The target is 6-carboxytetrahydropterin synthase, an enzyme from Archaea. The site in question is a mostly helical surface bordered by loops, where charged side chains lie beside a small nonpolar patch. The binder is a 125-residue nanobody.

Target sequence: MISRRIYWRGEVSAAHRLELPYPSKCTDLHGHNYLIEIWATGELDETGMIIDYAEIKRSVSRYDHAFLNDMLEQPTAEQMAGAINESLRVPNVTELTVRVWEDRDSYAEVRWVREGH

Starting nanobody: QVQLQESGGGLVQAGGSLRLSCAASGRTLRLFMMGWFRQAPGKEREFVATIAPKPSNTYYTDSVKGRFTISRDNAKNTVYLQMNSLKPDDTAVYYCAAEPPSPYPRLREEEVRYWGQGTQVTVSS

Predicted structure:
Amino acid sequence: MISRRIYWRGEVSAAHRLELPYPSKCTDLHGHNYLIEIWATGELDETGMIIDYAEIKRSVSRYDHAFLNDMLEQPTAEQMAGAINESLRVPNVTELTVRVWEDRDSYAEVRWVREGH
Amino acid sequence: QVQLQESGGGLVQAGGSLRLSCAASGRTLRLFMMGWFRQAPGKEREFVATIAPKPSNTYYTDSVKGRFTISRDNAKNTVYLQMNSLKPDDTAVYYCAAEPPSPYPRLREEEVRYWGQGTQVTVSS
């Protein structure tokens, strides 16, 4: 059996404010350069691709220059990774991992596997 | 496969109310922007309302503000449109729609990932 996987990486700049139940400097507006890494495993479509890199870039670019609090229930790297993951589950993809680096030391990662794989 | 199924449409007198439901199946869409479009006979499909993943973040087209309320129940994977003070001009097929998170306050038809099949709403005078 042949397993095929592609990799993509890119950056977006976005801002957020954490909504905490206690006073904190983390509730101030913060900007980050997020590094986004994506691994997609799947089957080739009629054009010979698992998923088009242009589709990945378009889905990730929705976050560039964005205020995450308006886009996500919670403006966290975890939810960002989850939302990007959900947006890229096209029919030919059977496994999808999205990793979102908030800084050079910290990331959140969401892995999804299609039922029956 | 993700599917959106609308229900709650029907015939109603002007001034009346209906509640539309849109149940999603195949996976949870709690991280998606959800909303409604409508298409009247002979017209292009038009935006009605959006609800973001953060449920307090809603947006409405001008002609329905104050009369329609969009809400979501993530536990039931369902979106609702409460339509009050209905007018004959509200007659249309209503479509549920899901779009990945976006910085724009309304759904953009070309960015919708999943569409429902539509439910007919007819408002008689």

Every structure and every effect on binding described here is computed, not measured. Numbering runs sequentially along each chain and follows no antibody scheme.

At the start, the nanobody's CDR1 loop lays L31 and F32 against the target helix that carries E86. CDR2 reaches the target's E19 and the stretch from D70 to E73, while CDR3 gathers prolines and glutamates around the target's R62 and M71. Each step makes substitutions in the template, meaning the best nanobody so far.

The first step, P100K/S102N in CDR3, makes the modelled interaction much weaker. In the template, P100 rests against the target's R62 and S87 and hydrogen-bonds to R62 through its backbone, while S102 only grazes the surface. The variant cannot be placed with confidence, so its contacts are unknown. Plausibly, lysine loosens the loop and brings an unwelcome positive charge near the arginine.

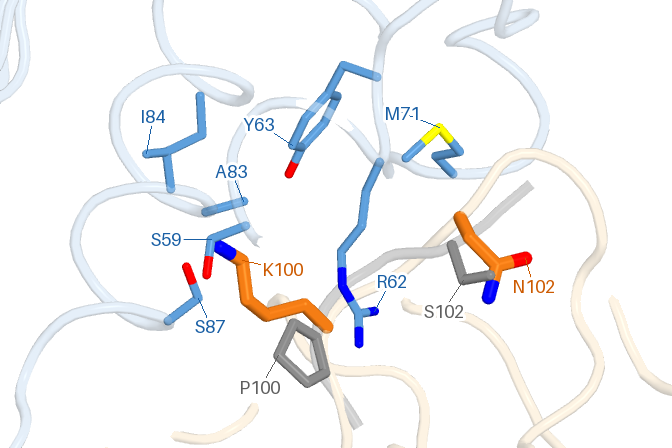
P100K/S102N laid onto the template's pose near target R62, M71 and S87, with old side chains gray, new ones orange and target residues blue. In every panel, a dashed line is a polar contact in that particular model; the discussion ignores those that don't recur across predictions.

F32Y/P103L gives a far poorer predicted binder, again with no reliable placement. The nanobody's F32 had been lying against target E86, and its P103 against target M71. Either the added hydroxyl or the loss of a stiff proline could be responsible, and this pair does not separate them.

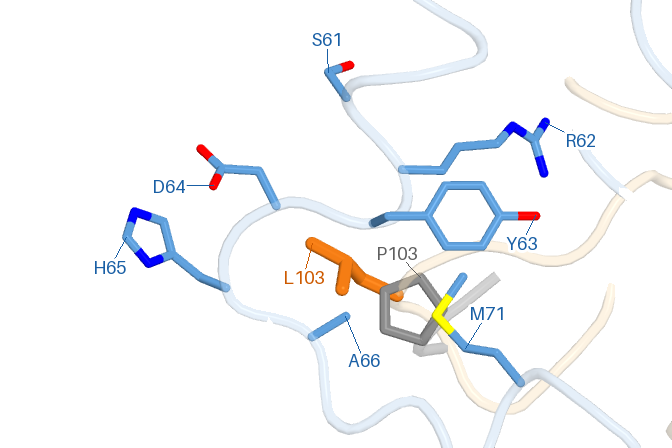
P103L overlaid on the template's pose, near target R62, Y63 and M71.

S102E/R113T is predicted to be strongly deleterious, leaving the binding geometry uncertain. The template's R113 hydrogen-bonds to the backbone of target S87, which the much shorter threonine probably cannot reach. A glutamate at 102 might seem to suit the target's nearby R62, but no benefit shows in this combination.

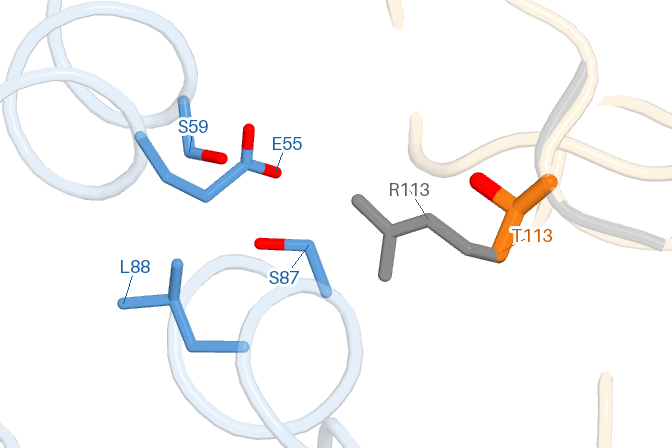
R113T superimposed on the template's pose, with target E55, S59, S87 and L88.

With R27K/P100N, the modelled interaction weakens sharply. The nanobody's R27 had touched target E86 and R89 and hydrogen-bonded to the E86 backbone. Lysine keeps the charge but offers less reach and fewer hydrogen-bond donors. The variant has no trustworthy pose, though replacing P100 is a suspect it shares with the first step.

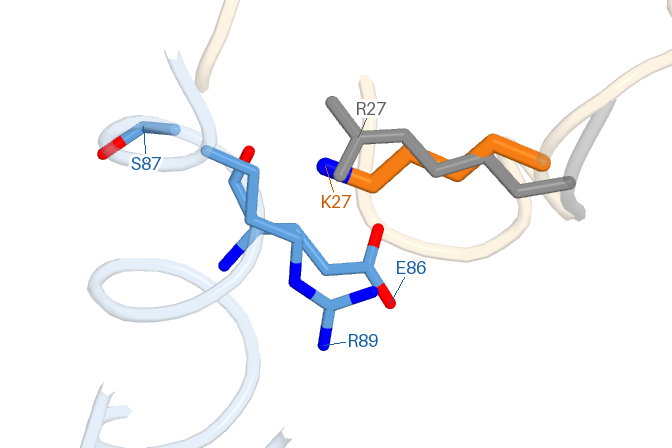
R27K on the template's pose, beside target E86, S87 and R89.

L31Y, in CDR1, yields a far better predicted binder and becomes the template. Tyrosine covers the same target residues as leucine did, Q79, G82, A83 and E86. Glycine and alanine leave a shallow spot on a helix, which probably suits a flat aromatic ring. The backbones of nanobody residues 30 and 31 now hydrogen-bond to target E86, and the nanobody's F32 reaches target S87. In exchange, its R27 and P101 give up some packing.

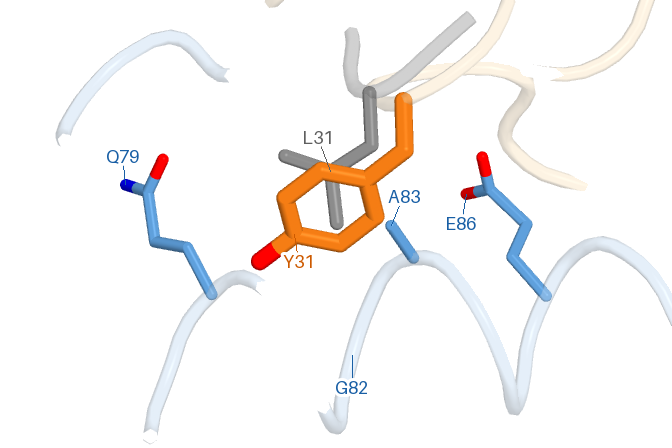
L31Y with target Q79, G82, A83 and E86.

On this Y31 template, F32G/E99K is predicted to be highly deleterious, and no dependable pose emerges. Glycine removes the ring that lay against target E86 and S87, while lysine reverses a charge that formed a salt bridge with target R62. Either loss could be enough.

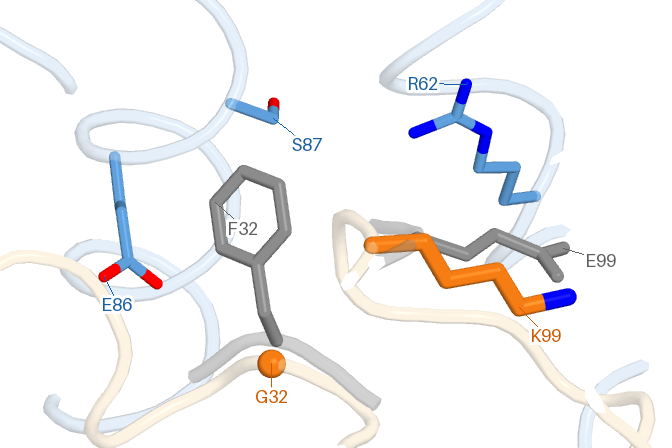
F32G/E99K with target R62, E86 and S87.

Y31W/K54Y greatly weakens the modelled interaction. Tryptophan may be too bulky for the spot that Y31 covers, and tyrosine at 54 cannot replace lysine's salt bridge to target E19. Because the variant's placement is uncertain, both explanations rest on the template's contacts.

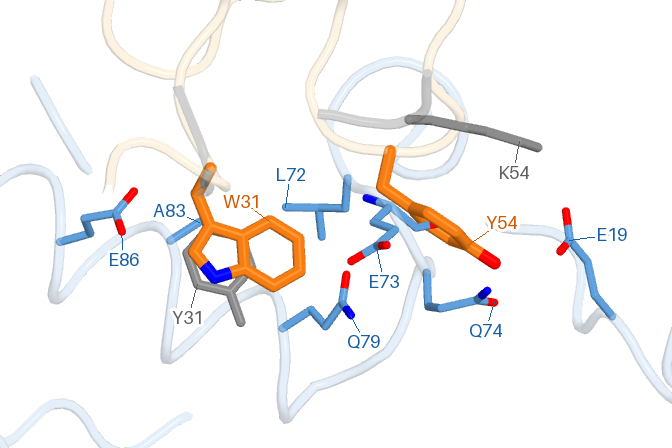
Y31W/K54Y laid onto the template's pose, near target E19, E73, Q79 and E86.

E99W/R108D produces a much poorer predicted binder. In the template, E99 pairs with target R62, and the nanobody's R108 sits near that same positive charge. Neither replacement keeps a consistent contact with the target, and the backbone hydrogen bonds from the nanobody's P100 and P101 to R62 disappear too. Removing a repulsion sounds attractive, but here it comes with the loss of much of the network around the target's arginine.

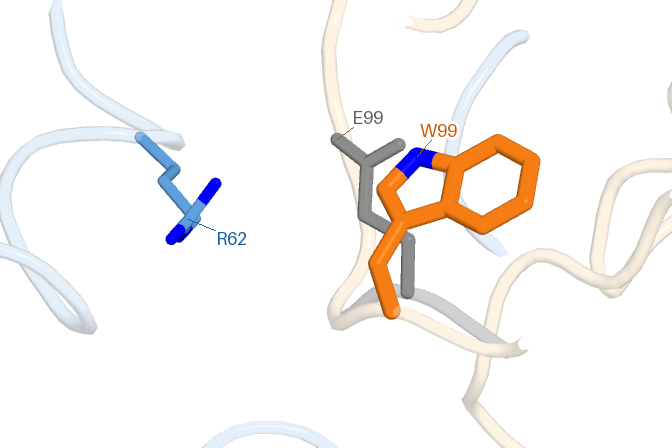
E99W beside target R62.

The modelled interaction also gets much weaker with Y31M/P101L, for which the pose is unresolved. Methionine trades the ring on the target helix for a flexible chain. Leucine replaces a proline that touched target M71 and probably held its own backbone in position to bond with target R62.

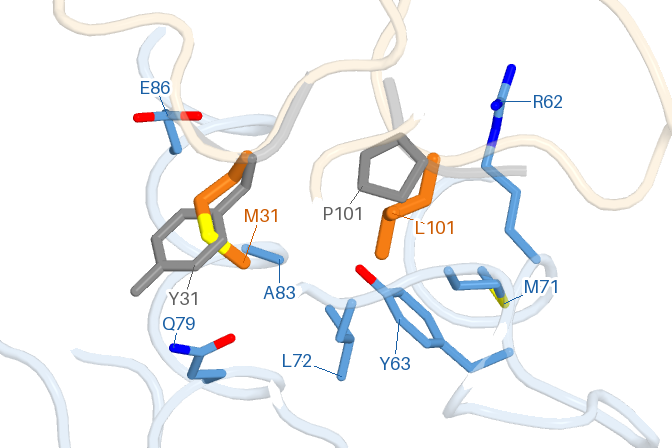
Y31M/P101L overlaid on the template's pose, with target R62, M71, Q79 and E86.

T28V/P101E is predicted to be strongly deleterious and gives no convincing placement. The nanobody's T28 only brushed target E86, so suspicion falls more on losing P101, though that change is not isolated. An extra acid near target R62 may be no substitute for the shape that proline imposes.

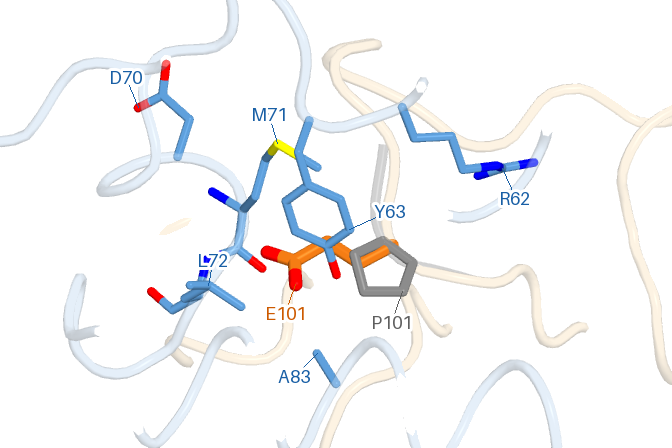
P101E on the template's pose, near target R62, Y63, M71 and A83.

F32Y/R113H strengthens the modelled interaction, and both substitutions join Y31 in the template. Y32 stays against target E86 but no longer packs with S87. H113 now leans on target S87, where arginine had made a hydrogen bond to the backbone. Elsewhere, the nanobody's P101 regains target A83, and its R27 loses the hydrogen bond to target E86.

These small exchanges do not clearly explain the gain, and neither substitution can claim it alone. Tyrosine is evidently acceptable at 32 here, which points to P103L as the earlier problem, although that template also lacked Y31.

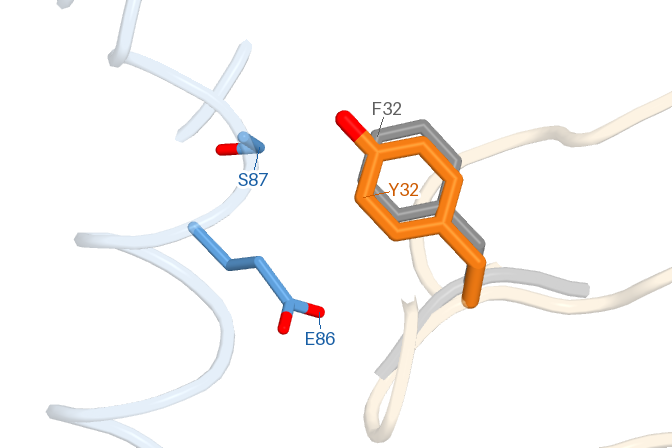
F32Y with target E86 and S87.

Y31F/Y32W makes a far poorer predicted binder, with no well-defined pose. Both of the template's tyrosines lie against target E86, and the pair of changes removes their hydroxyls while enlarging the ring at 32. Being aromatic is apparently not enough, and ring size or polarity may matter as well.

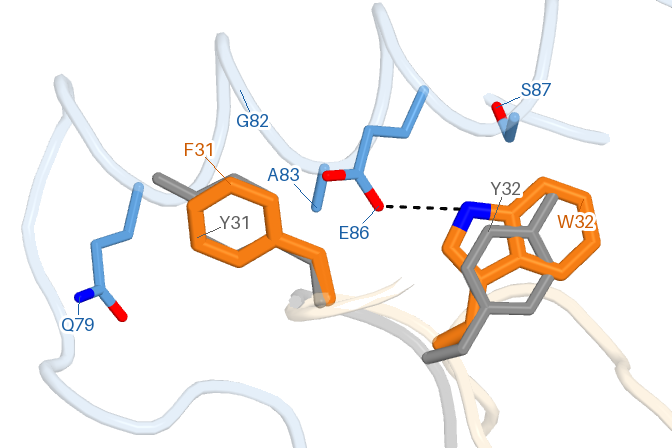
Y31F/Y32W with target Q79, G82, A83, E86 and S87.

After L29A/P101F, the modelled interaction is much weaker and the placement unreliable. The nanobody's L29 had little contact with the target, though it may support CDR1 from within. Its P101 sat against target M71 and A83, where phenylalanine may not fit. Leucine, glutamate and phenylalanine at 101 have now all fared badly, each with a companion change, which suggests a need for proline itself.

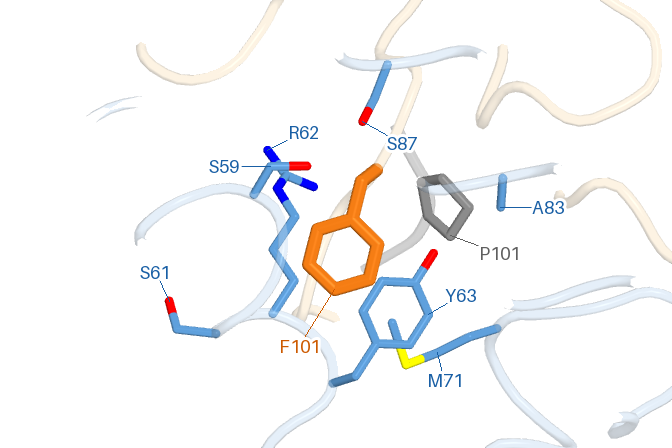
P101F superimposed on the template's pose, near target R62, M71, A83 and S87.

S102Y/E111D is predicted to be very deleterious, and the variant cannot be positioned reliably. The small S102 skims target R62, D70 and M71, so tyrosine could crowd them. Aspartate at 111 keeps the charge but is a carbon shorter, which could strain the salt bridge to target R62.

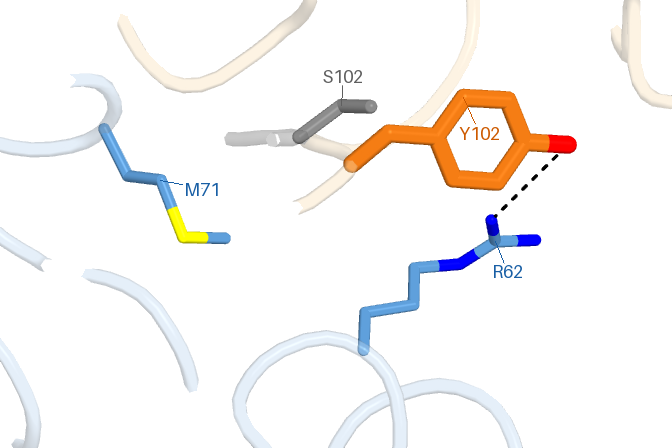
S102Y beside target R62 and M71.

P53A, in CDR2, is predicted to be neutral, so the template stays as it is. Proline and alanine alike make only glancing contact with target M71 and E73. This proline's ring seems dispensable.

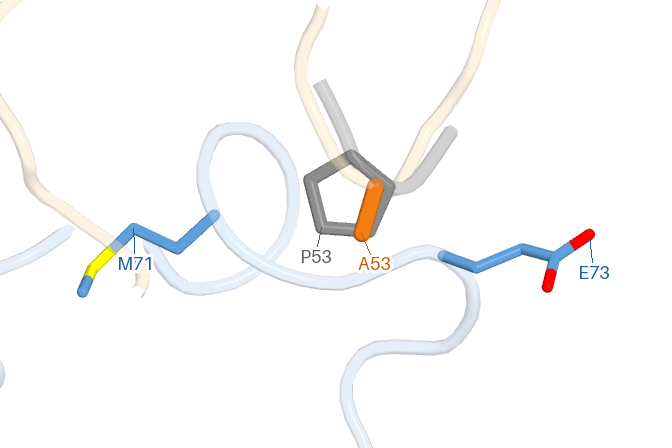
P53A with target M71 and E73.

A52R/P53A gives a better predicted binder, and both substitutions are carried forward. Where A52 scarcely reached target D70, the long arginine lies against it and hydrogen-bonds to its backbone. The nanobody's N57 loses its own bond to that backbone, and A53 has no persistent contact. Since P53A alone was neutral on the same template, the gain most likely comes from R52, although alanine might help make room for it.

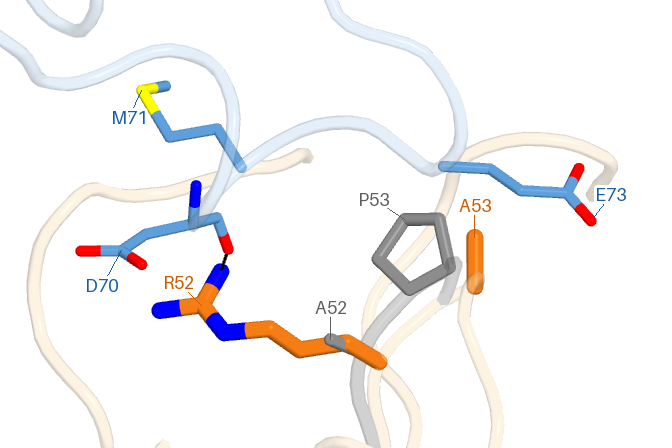
A52R/P53A with target D70, M71 and E73.

R30T/Y32R leaves the modelled interaction far weaker. R32 does form a salt bridge with target E86, but it lacks tyrosine's contact with S87. T30 loses both the salt bridge to target E73 and the backbone hydrogen bond to E86. Backbone bonds from the nanobody's Y31 to E86 and from its P100 to target R62 also go, and its A53 takes over from K54 in packing against E73. The new charge pair apparently cannot repay the wider disruption, and the template is kept.

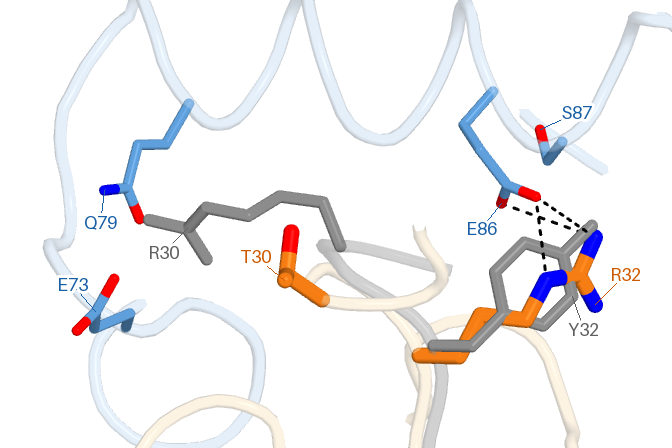
R30T/Y32R with target E73, Q79, E86 and S87.

The best design overall carries L31Y/F32Y/A52R/P53A/R113H. It is a far better predicted binder than the starting nanobody, and its interface is modelled with confidence.

Final nanobody: QVQLQESGGGLVQAGGSLRLSCAASGRTLRYYMMGWFRQAPGKEREFVATIRAKPSNTYYTDSVKGRFTISRDNAKNTVYLQMNSLKPDDTAVYYCAAEPPSPYPRLREEEVHYWGQGTQVTVSS

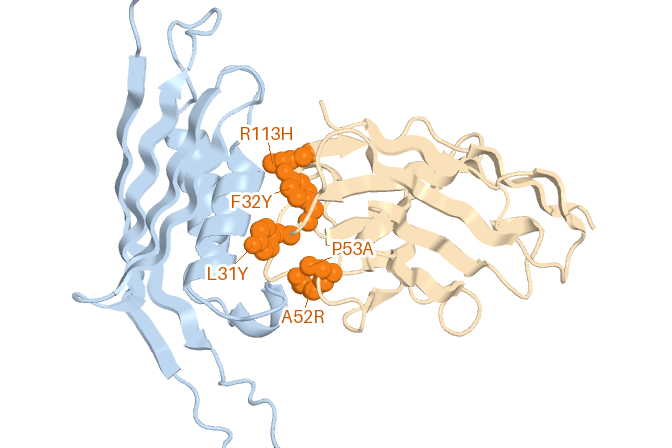
The whole final complex, with the target pale blue, the nanobody pale orange and the side chains that differ from the start as orange spheres.

Against this target, the predictions favor a tyrosine at nanobody position 31, covering the target helix at G82 and A83, with the CDR1 backbone bonded to E86. This is the clearest single gain. They also favor an arginine at 52, long enough to reach the backbone of target D70, and tyrosine at 32 together with histidine at 113, packed around target E86 and S87. Position 53 accepts proline or alanine.

The predictions likewise favor keeping the nanobody's prolines at 100, 101 and 103 against target R62 and M71, its glutamates at 99 and 111 paired with R62, and its positive R30 and K54 opposite target E73 and E19. That evidence comes from paired substitutions, so it is less certain for any one position. With the same caution, avoid replacing the CDR3 prolines, removing or shortening salt-bridge partners, putting tryptophan at 31 or 32, and buying a new charge pair at the cost of the backbone hydrogen bonds to the target's R62 and E86.